The target is a Rieske domain-containing protein from Leadbetterella byssophila; the sequence shown may be one domain of it.

Target sequence: MKKALIPLLALFLLSCEEGTLPDPSPGNPDALNLSLDLDHSEYSKLRTVGQSHLLVKEKIIVARIEGNNFKAVSGYCPSDGITPITYNSSNKTFSCSKDNITYDLDGKAKSGGNHLTAYKAWFVVNNSNGIVRIAEN

Starting binder, a minibinder of 68 residues: QLERIIRRLERALERFEERRRRYNNRDYDQRFYQYVDRYYQRYYGEYDELPDYLNRLQERYYQFVQQQ

Modelled complex:
Amino acid sequence: MKKALIPLLALFLLSCEEGTLPDPSPGNPDALNLSLDLDHSEYSKLRTVGQSHLLVKEKIIVARIEGNNFKAVSGYCPSDGITPITYNSSNKTFSCSKDNITYDLDGKAKSGGNHLTAYKAWFVVNNSNGIVRIAEN
Amino acid sequence: QLERIIRRLERALERFEERRRRYNNRDYDQRFYQYVDRYYQRYYGEYDELPDYLNRLQERYYQFVQQQ
């Protein structure tokens, strides 16, 4: 892979412009921004792949899909706002038992009904059980 | 453009490791995780490979810290 050594100030300037894109800015401070410390007993289920936790106050369900991969969606059925959504680890879906609707991991209804809201969810490694971060899409 | 993002993250890891080694200050650990957090948020859903890469990057930093 031999690049011609062209007199390359202009070419370097183009490369520099692409290479000088700034790091992403900090997120919106007013948006939903949760940190779930998995050392806390309230979140201990999330230490185990295939388990989930319902955030009652925030109305979000968080599931540990595999490894350090997490998904978060609306925690309650759209139809009544009070029946909890459950995570099914065997087929990696969410479901509403009230409406008998199954959703994919991004909250999309498989039967064409209303979708769940999806949230960004990711894992932060630390010296212990780690932290799950959740933010608005 | 994913390759550019990865090169920037690799250079950032090197800088954070160097500072952590030189000054042995746990404040760099929090700053590194906050730095990676910005990439998770900004590029969420845009590249299939990026979330796993960011996870491995954090694990590499963690392993480095365990050796300090």

Structures and effects alike come from computation on modelled interfaces, not from experiment.

What happens when the binder's loop residue Y44 becomes valine, Y44V? In the starting design, the Y44 side chain lies against target K120 and hydrogen-bonds to the backbone of target A121. The calculation disfavors this variant, and the starting design remains the working design. The model gives no dependable placement for V44, so its new contacts can't be read. A likely reason is that valine has neither the aromatic ring nor the hydroxyl that tyrosine brings to this spot.

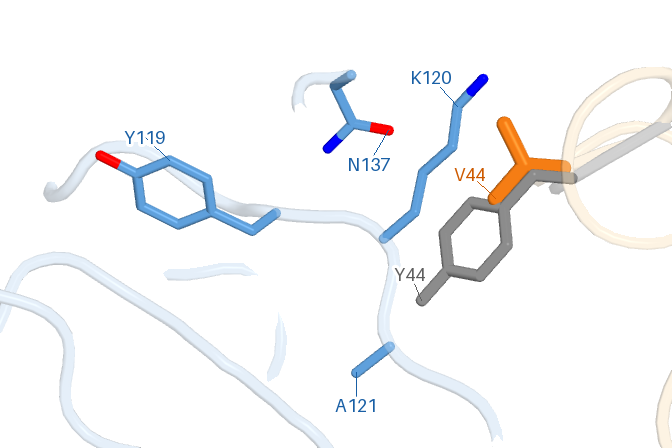
Y44V near target residues Y119, K120, A121 and N137, with the old side chain in gray, the new one in orange and the target in blue. These views use one predicted model apiece and draw its polar contacts as dashes; the text goes by what most predictions agree on, which may be fewer bonds.

How does the working design respond to Y43L/E59K? Y43, in the binder's second helix, only grazes target P24. E59, in the third helix, hydrogen-bonds to target N68. Together the replacements are predicted to diminish binding, and the working design stays as it is. Neither new side chain settles into a position that can be trusted. Lysine swaps E59's negative charge for a positive one, which may cost the bond to N68, but the pair can't be pulled apart to show which replacement matters more.

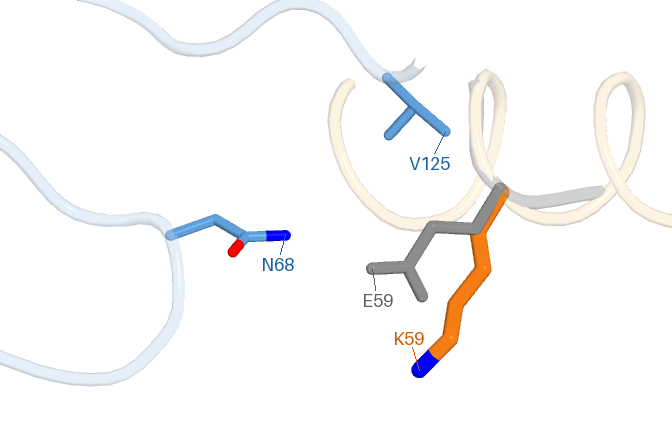
The E59K replacement beside target residues N68 and V125.

Can the second helix take Y35N/Q41E? Y35 rests on target D23 and hydrogen-bonds to it. Q41 lies against target W122, while its backbone, rather than its side chain, bonds to target K120. This variant is disfavored by the calculation and is not carried forward. The new contacts are unclear at both positions. Asparagine is much smaller than tyrosine and has no aromatic ring, so poorer cover over D23 is a plausible cause, though Q41E may share the blame.

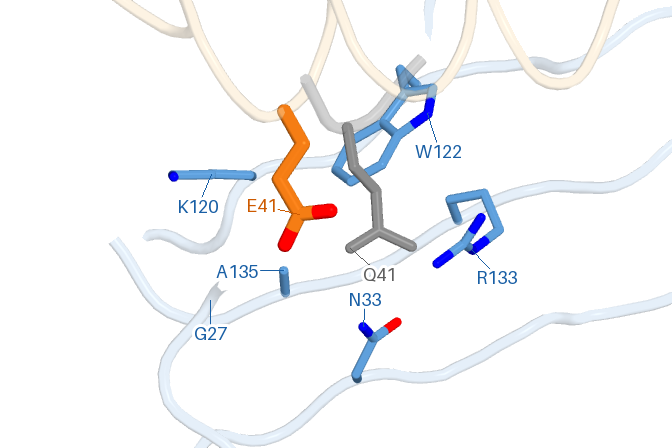
The Q41E replacement, with target residues K120, W122, R133 and A135 among those nearby.

What if nonpolar side chains take over two hydrogen-bonding positions, as in Y35M/E59I? The old residues are the ones just met: Y35 bonds to target D23, and E59 to target N68. Binding is predicted to diminish, so the working design is kept. The model can't place M35 or I59 with confidence. Neither methionine nor isoleucine has a side chain that can replace those hydrogen bonds, which probably counts against the pair.

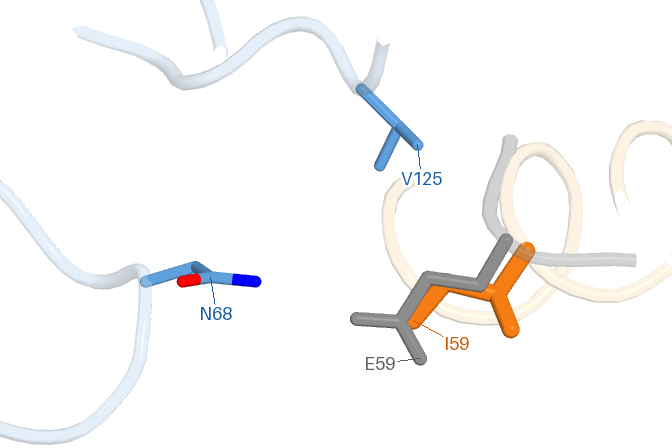
The E59I replacement beside target residues N68 and V125.

Next, what does E17I/Y40M do? E17, in the first helix, has no lasting contact with the target, while Y40, in the second, lies against target W122. The calculation favors this variant, and it becomes the working design. I17 still makes no steady contact, and M40 stays on W122. The whole pose shifts, however. D37 now also lies against target V124 and R133, and Y35 moves onto target L21, giving up its bond to D23. R8 loses its salt bridge with D23, and Y33 leaves V124. The contacts at the two replaced positions don't explain the gain, which may come from the new pose.

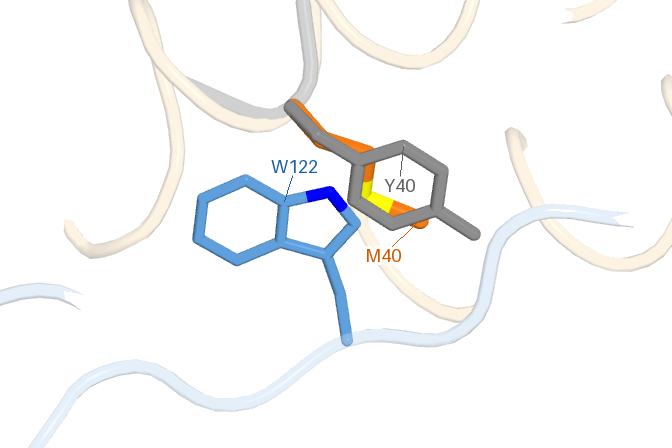
The Y40M replacement beside target residue W122.

With methionine now at position 40, what does M40Y/R42Q do? M40 covers target W122, and R42, also in the second helix, lies along target P24. The variant is strongly disfavored by the calculation, and the working design keeps M40 and R42. No reliable arrangement emerges for either new side chain. Glutamine is shorter than arginine and uncharged, so it may cover P24 less well, but the return of tyrosine at 40 could matter just as much.

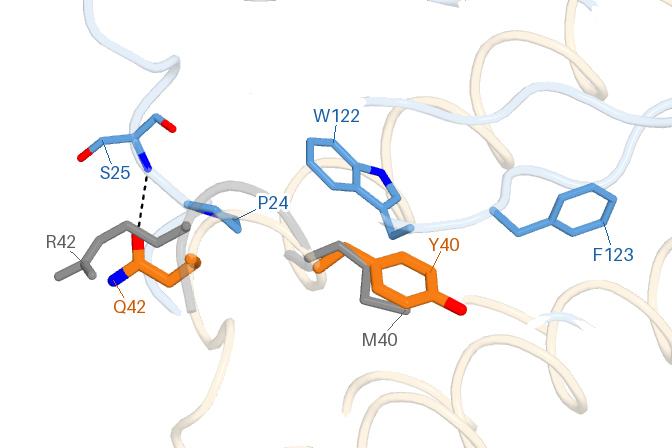
The M40Y/R42Q replacements near target residues P24, S25, W122 and F123.

How does R26V/R38Q fare? In the working design, R26 hydrogen-bonds to target N127, while R38 has no steady hold on the target; both sit in the second helix. The two replacements together are predicted to diminish binding greatly, and they are dropped. The modelled positions of V26 and Q38 are too uncertain to interpret. Valine's side chain can't form a hydrogen bond, so the loss of the link to N127 is one likely cost.

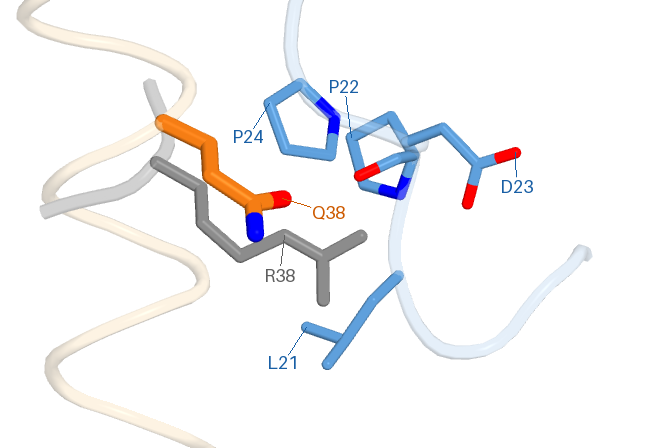
The R38Q replacement near target residues L21, P22, D23 and P24.

What do larger aromatic groups do in R31Y/Y43W? Both positions are in the second helix, and neither R31 nor Y43 keeps a steady contact with the target in the working design. Even so, a large drop in binding is predicted, and the working design is unchanged. The placement of Y31 and W43 is unsettled. With no contacts to lose at either position, the contacts don't explain the size of the effect.

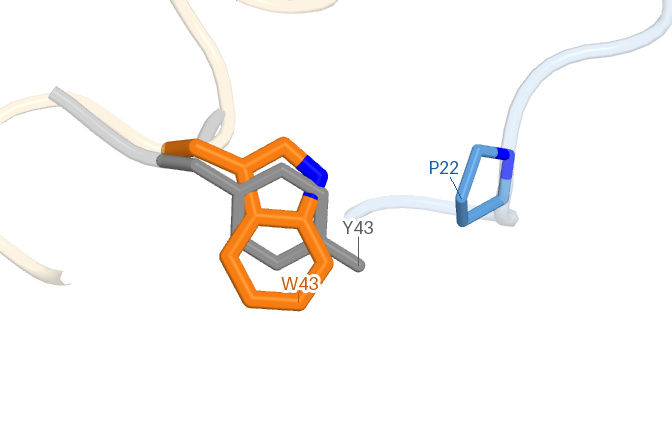
The Y43W replacement beside target residue P22.

Can the second helix accept a proline, Y39P? Y39 lies against target L21 in the working design. The answer is a strong no from the calculation, and since this replacement is made alone, the predicted loss belongs to it. P39 finds no well-defined place in the model. Proline is a poor fit inside a helix and is far smaller than tyrosine, so it probably disturbs the helix and gives up the cover over L21.

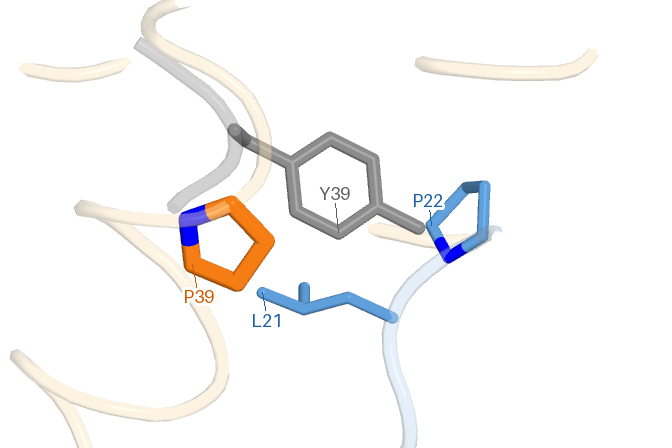
The Y39P replacement beside target residues L21 and P22.

What about Y35L/D37Y, again in the second helix? Y35 rests on target L21. D37 does several jobs: it hydrogen-bonds to target W122, touches V124 and forms a salt bridge with R133. This variant is predicted to diminish binding by a wide margin, and the working design holds. The model is unsure where L35 and Y37 go. Tyrosine carries no negative charge to pair with the positive R133, which is a likely source of much of the harm.

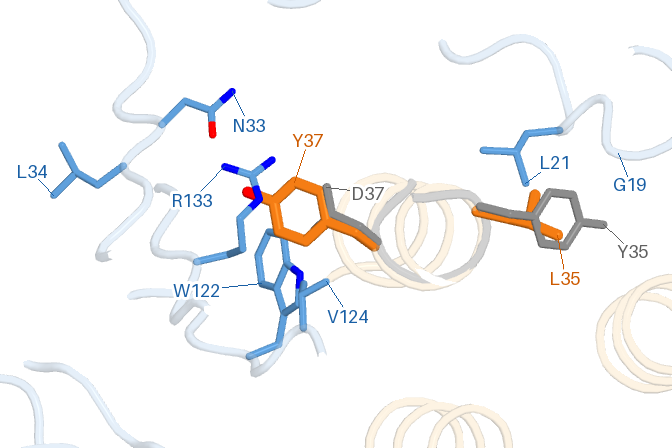
The Y35L/D37Y replacements, with target residues L21, W122, V124 and R133 among those nearby.

Are milder changes easier to accept, as in Y39F/R42K? Phenylalanine differs from tyrosine only by the missing hydroxyl, and lysine keeps arginine's positive charge. The old residues lie against target L21 and P24 respectively. The calculation still disfavors the variant, though not drastically, and it isn't adopted. This time the new contacts can be read: the pose shifts, and neither F39 nor K42 holds on to the target. That shared loss of contact probably explains the result, without showing which replacement starts it.

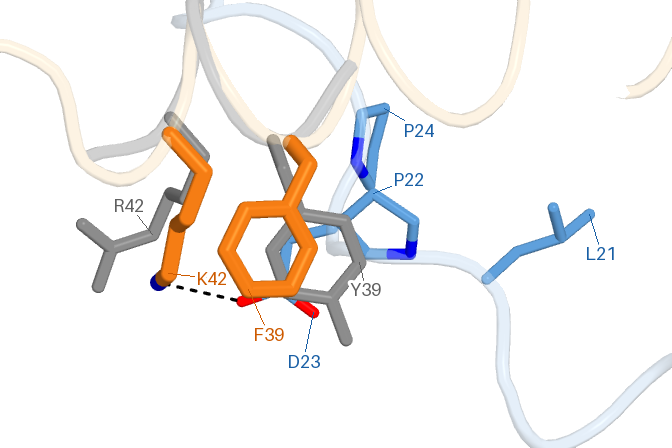
The Y39F/R42K replacements near target residues L21, P22, D23 and P24.

What does R19K/Y44R change? R19, in the first helix, forms a salt bridge with target E18. Y44 now reaches target K120, A121 and W122 and still bonds to the backbone of A121. Together the replacements are strongly disfavored, and the working design stays in place. Neither K19 nor R44 can be located with any certainty. Lysine keeps the charge that E18 calls for, so the likelier trouble is at 44, where arginine removes an aromatic ring and brings a positive charge close to the positive K120.

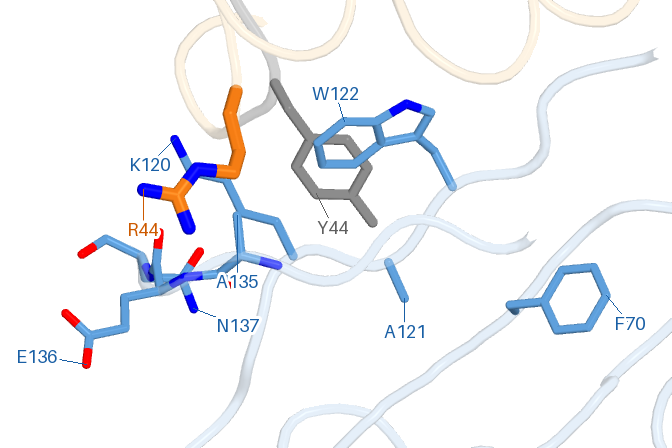
The Y44R replacement, with target residues K120, A121, W122 and E136 among those nearby.

Does D37Y fare differently with another partner, in D37Y/Y43N? D37 still bonds to target W122 and pairs with R133, while Y43 has no steady contact. Binding is again predicted to fall sharply, and the working design is retained. The new side chains have no trustworthy positions. As before, the missing negative charge opposite R133 is the likeliest reason, although Y43N may add to it.

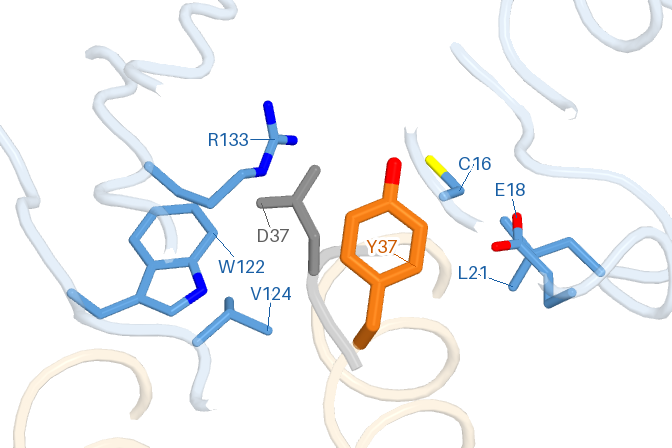
The D37Y replacement, with target residues E18, W122, V124 and R133 among those nearby.

And R22E/Y43I, which reverses a charge in the first helix and removes an aromatic ring from the second? Neither R22 nor Y43 touches the target steadily. The calculation disfavors the pair heavily, so the working design goes on without it. Where E22 and I43 would sit is unclear, and with no earlier contacts to compare, the reason stays open.

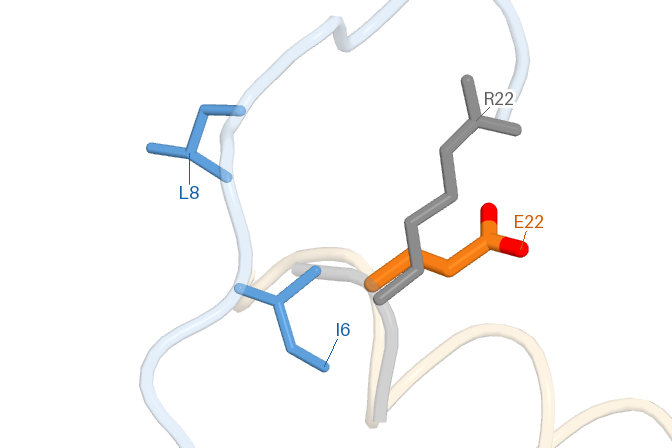
The R22E replacement near target residues I6 and L8.

How does R15L/Y35H compare? R15, in the first helix, lies against target E18, and Y35 covers target L21. The calculation finds essentially no change in binding, and the working design is kept. The pose shifts, L15 lets go of E18, and H35 remains on L21. Histidine is also aromatic, which may be why it can stand in for tyrosine here.

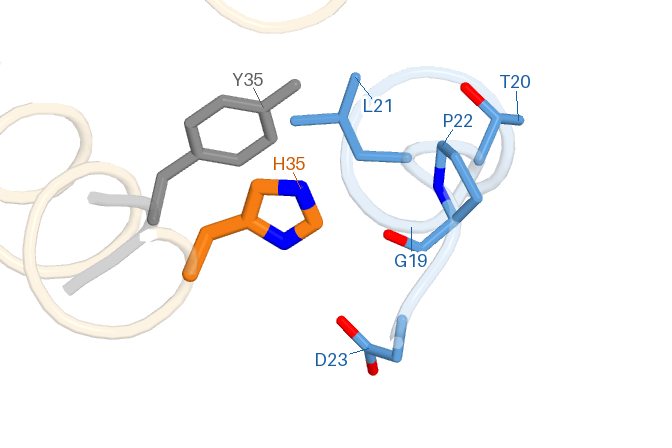
The Y35H replacement, with target residues L21, P22 and D23 among those nearby.

What does a single replacement away from the target do, R31M? R31 makes no steady contact before the change. This variant is predicted to boost binding greatly, and it becomes the working design. M31 doesn't touch the target either, but the pose shifts around it. Y33 moves from target V125 to V124 and I131, and R8 regains a hydrogen bond to the backbone of L21. In exchange, Y35 leaves L21 and D37 leaves V124. Nothing at position 31 itself explains the gain; the new pose may carry it.

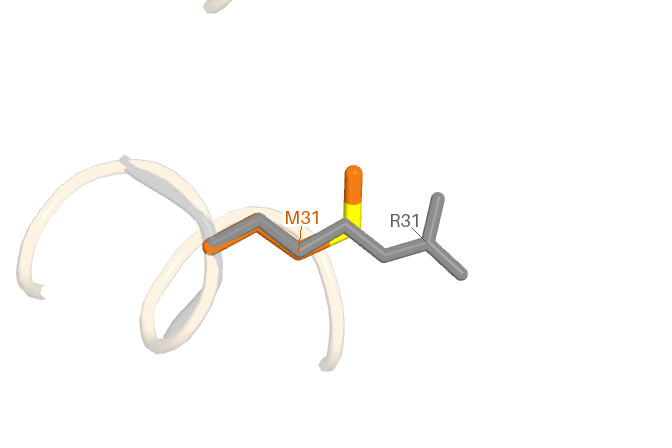
The R31M replacement, which has no target residue close enough to be drawn.

What follows from M40L/Q58M? M40 lies on target W122. Q58, in the third helix, touches target V124 and V125 and hydrogen-bonds to the backbone of V125. The calculation favors the pair, which becomes the working design. L40 covers both W122 and V124, while M58 keeps its contact with V125 but gives up the hydrogen bond. Leucine's nonpolar side chain suits V124, a likely benefit, though Q58M may contribute too.

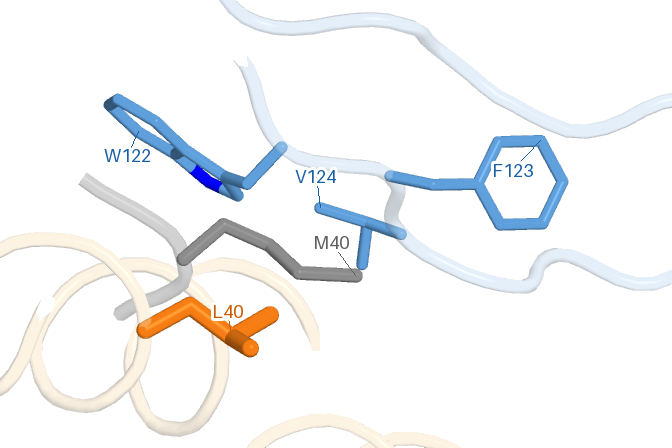
The M40L replacement near target residues W122, F123 and V124.

Does a smaller nonpolar residue serve at the same place, L40V? L40 touches target W122 and V124. On its own, this replacement is strongly disfavored by the calculation, and leucine stays. V40 has no clear position in the model. Valine is as nonpolar as leucine but shorter, so it probably fills the space against W122 and V124 less well.

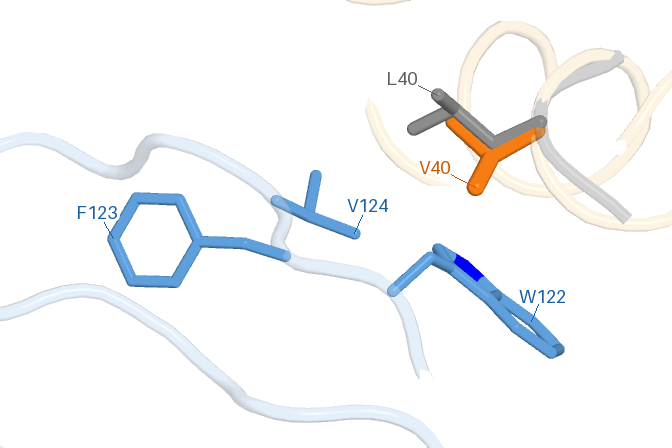
The L40V replacement near target residues W122, F123 and V124.

Finally, what does D37W/Y39L do? D37 pairs with target R133 and bonds to W122, while Y39 rests on target P24 and hydrogen-bonds to D23. The variant is predicted to diminish binding severely, and the working design stands. Neither W37 nor L39 is placed convincingly. Tryptophan lacks the charge that pairs with R133, and leucine can't hydrogen-bond to D23, so both may contribute.

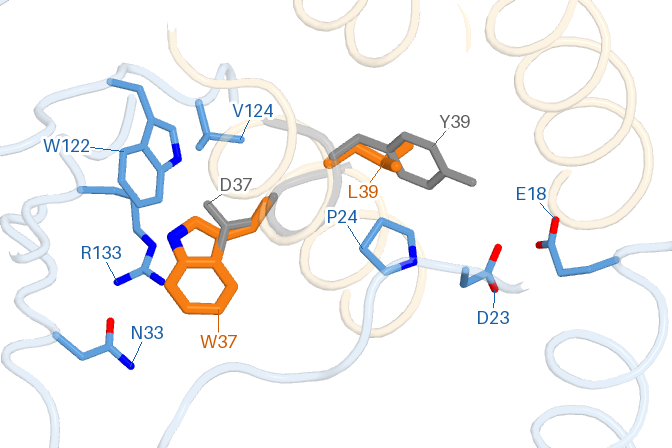
The D37W/Y39L replacements, with target residues D23, P24, W122 and R133 among those nearby.

The best design overall is therefore the one that carries E17I, R31M, Y40L and Q58M, and the calculation favors it strongly over the starting design.

Its sequence: QLERIIRRLERALERFIERRRRYNNRDYDQMFYQYVDRYLQRYYGEYDELPDYLNRLMERYYQFVQQQ

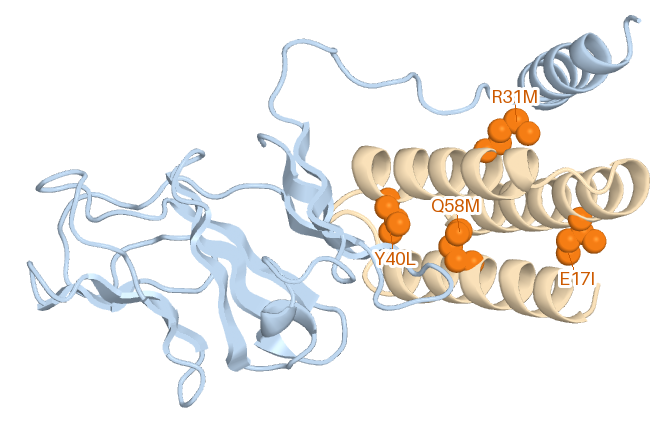
The whole final complex, with the target in pale blue, the binder in pale orange and the side chains that differ from the start as orange spheres.

What, then, does this target want from a binder? The predictions favor a second helix that carries most of the interface. At position 37 they favor a negative charge: aspartate pairs with target R133 and bonds to W122, and every variant that puts a large aromatic residue there fares much worse, though always with a second replacement alongside. At 40 they favor a nonpolar side chain long enough to cover W122 and V124. Leucine does this, and valine, tested alone, falls well short.

Position 39 favors tyrosine, near target D23 and P24. Proline is clearly to be avoided, while the cases against phenylalanine and leucine rest on paired replacements. Position 35 seems to want an aromatic ring: histidine roughly holds its own, while asparagine, methionine and leucine all appear in weaker variants, again never alone. Arginine at 42 lies along P24, and neither glutamine nor lysine has replaced it successfully, with the same caution about partners.

In the loop, tyrosine at 44 suits K120, A121 and W122; valine alone is disfavored, and arginine does no better in company. In the third helix, methionine at 58 is compatible with V125, but its own share of the gain is unknown.

Residues that don't touch the target still deserve care. Replacing R31 with methionine brings a large predicted gain, while every variant that changes Y43 is disfavored, always with a partner, for reasons the contacts don't reveal. The predictions favor keeping the charge at 37, the tyrosines at 39 and 44 and the leucine at 40, and testing other changes one at a time.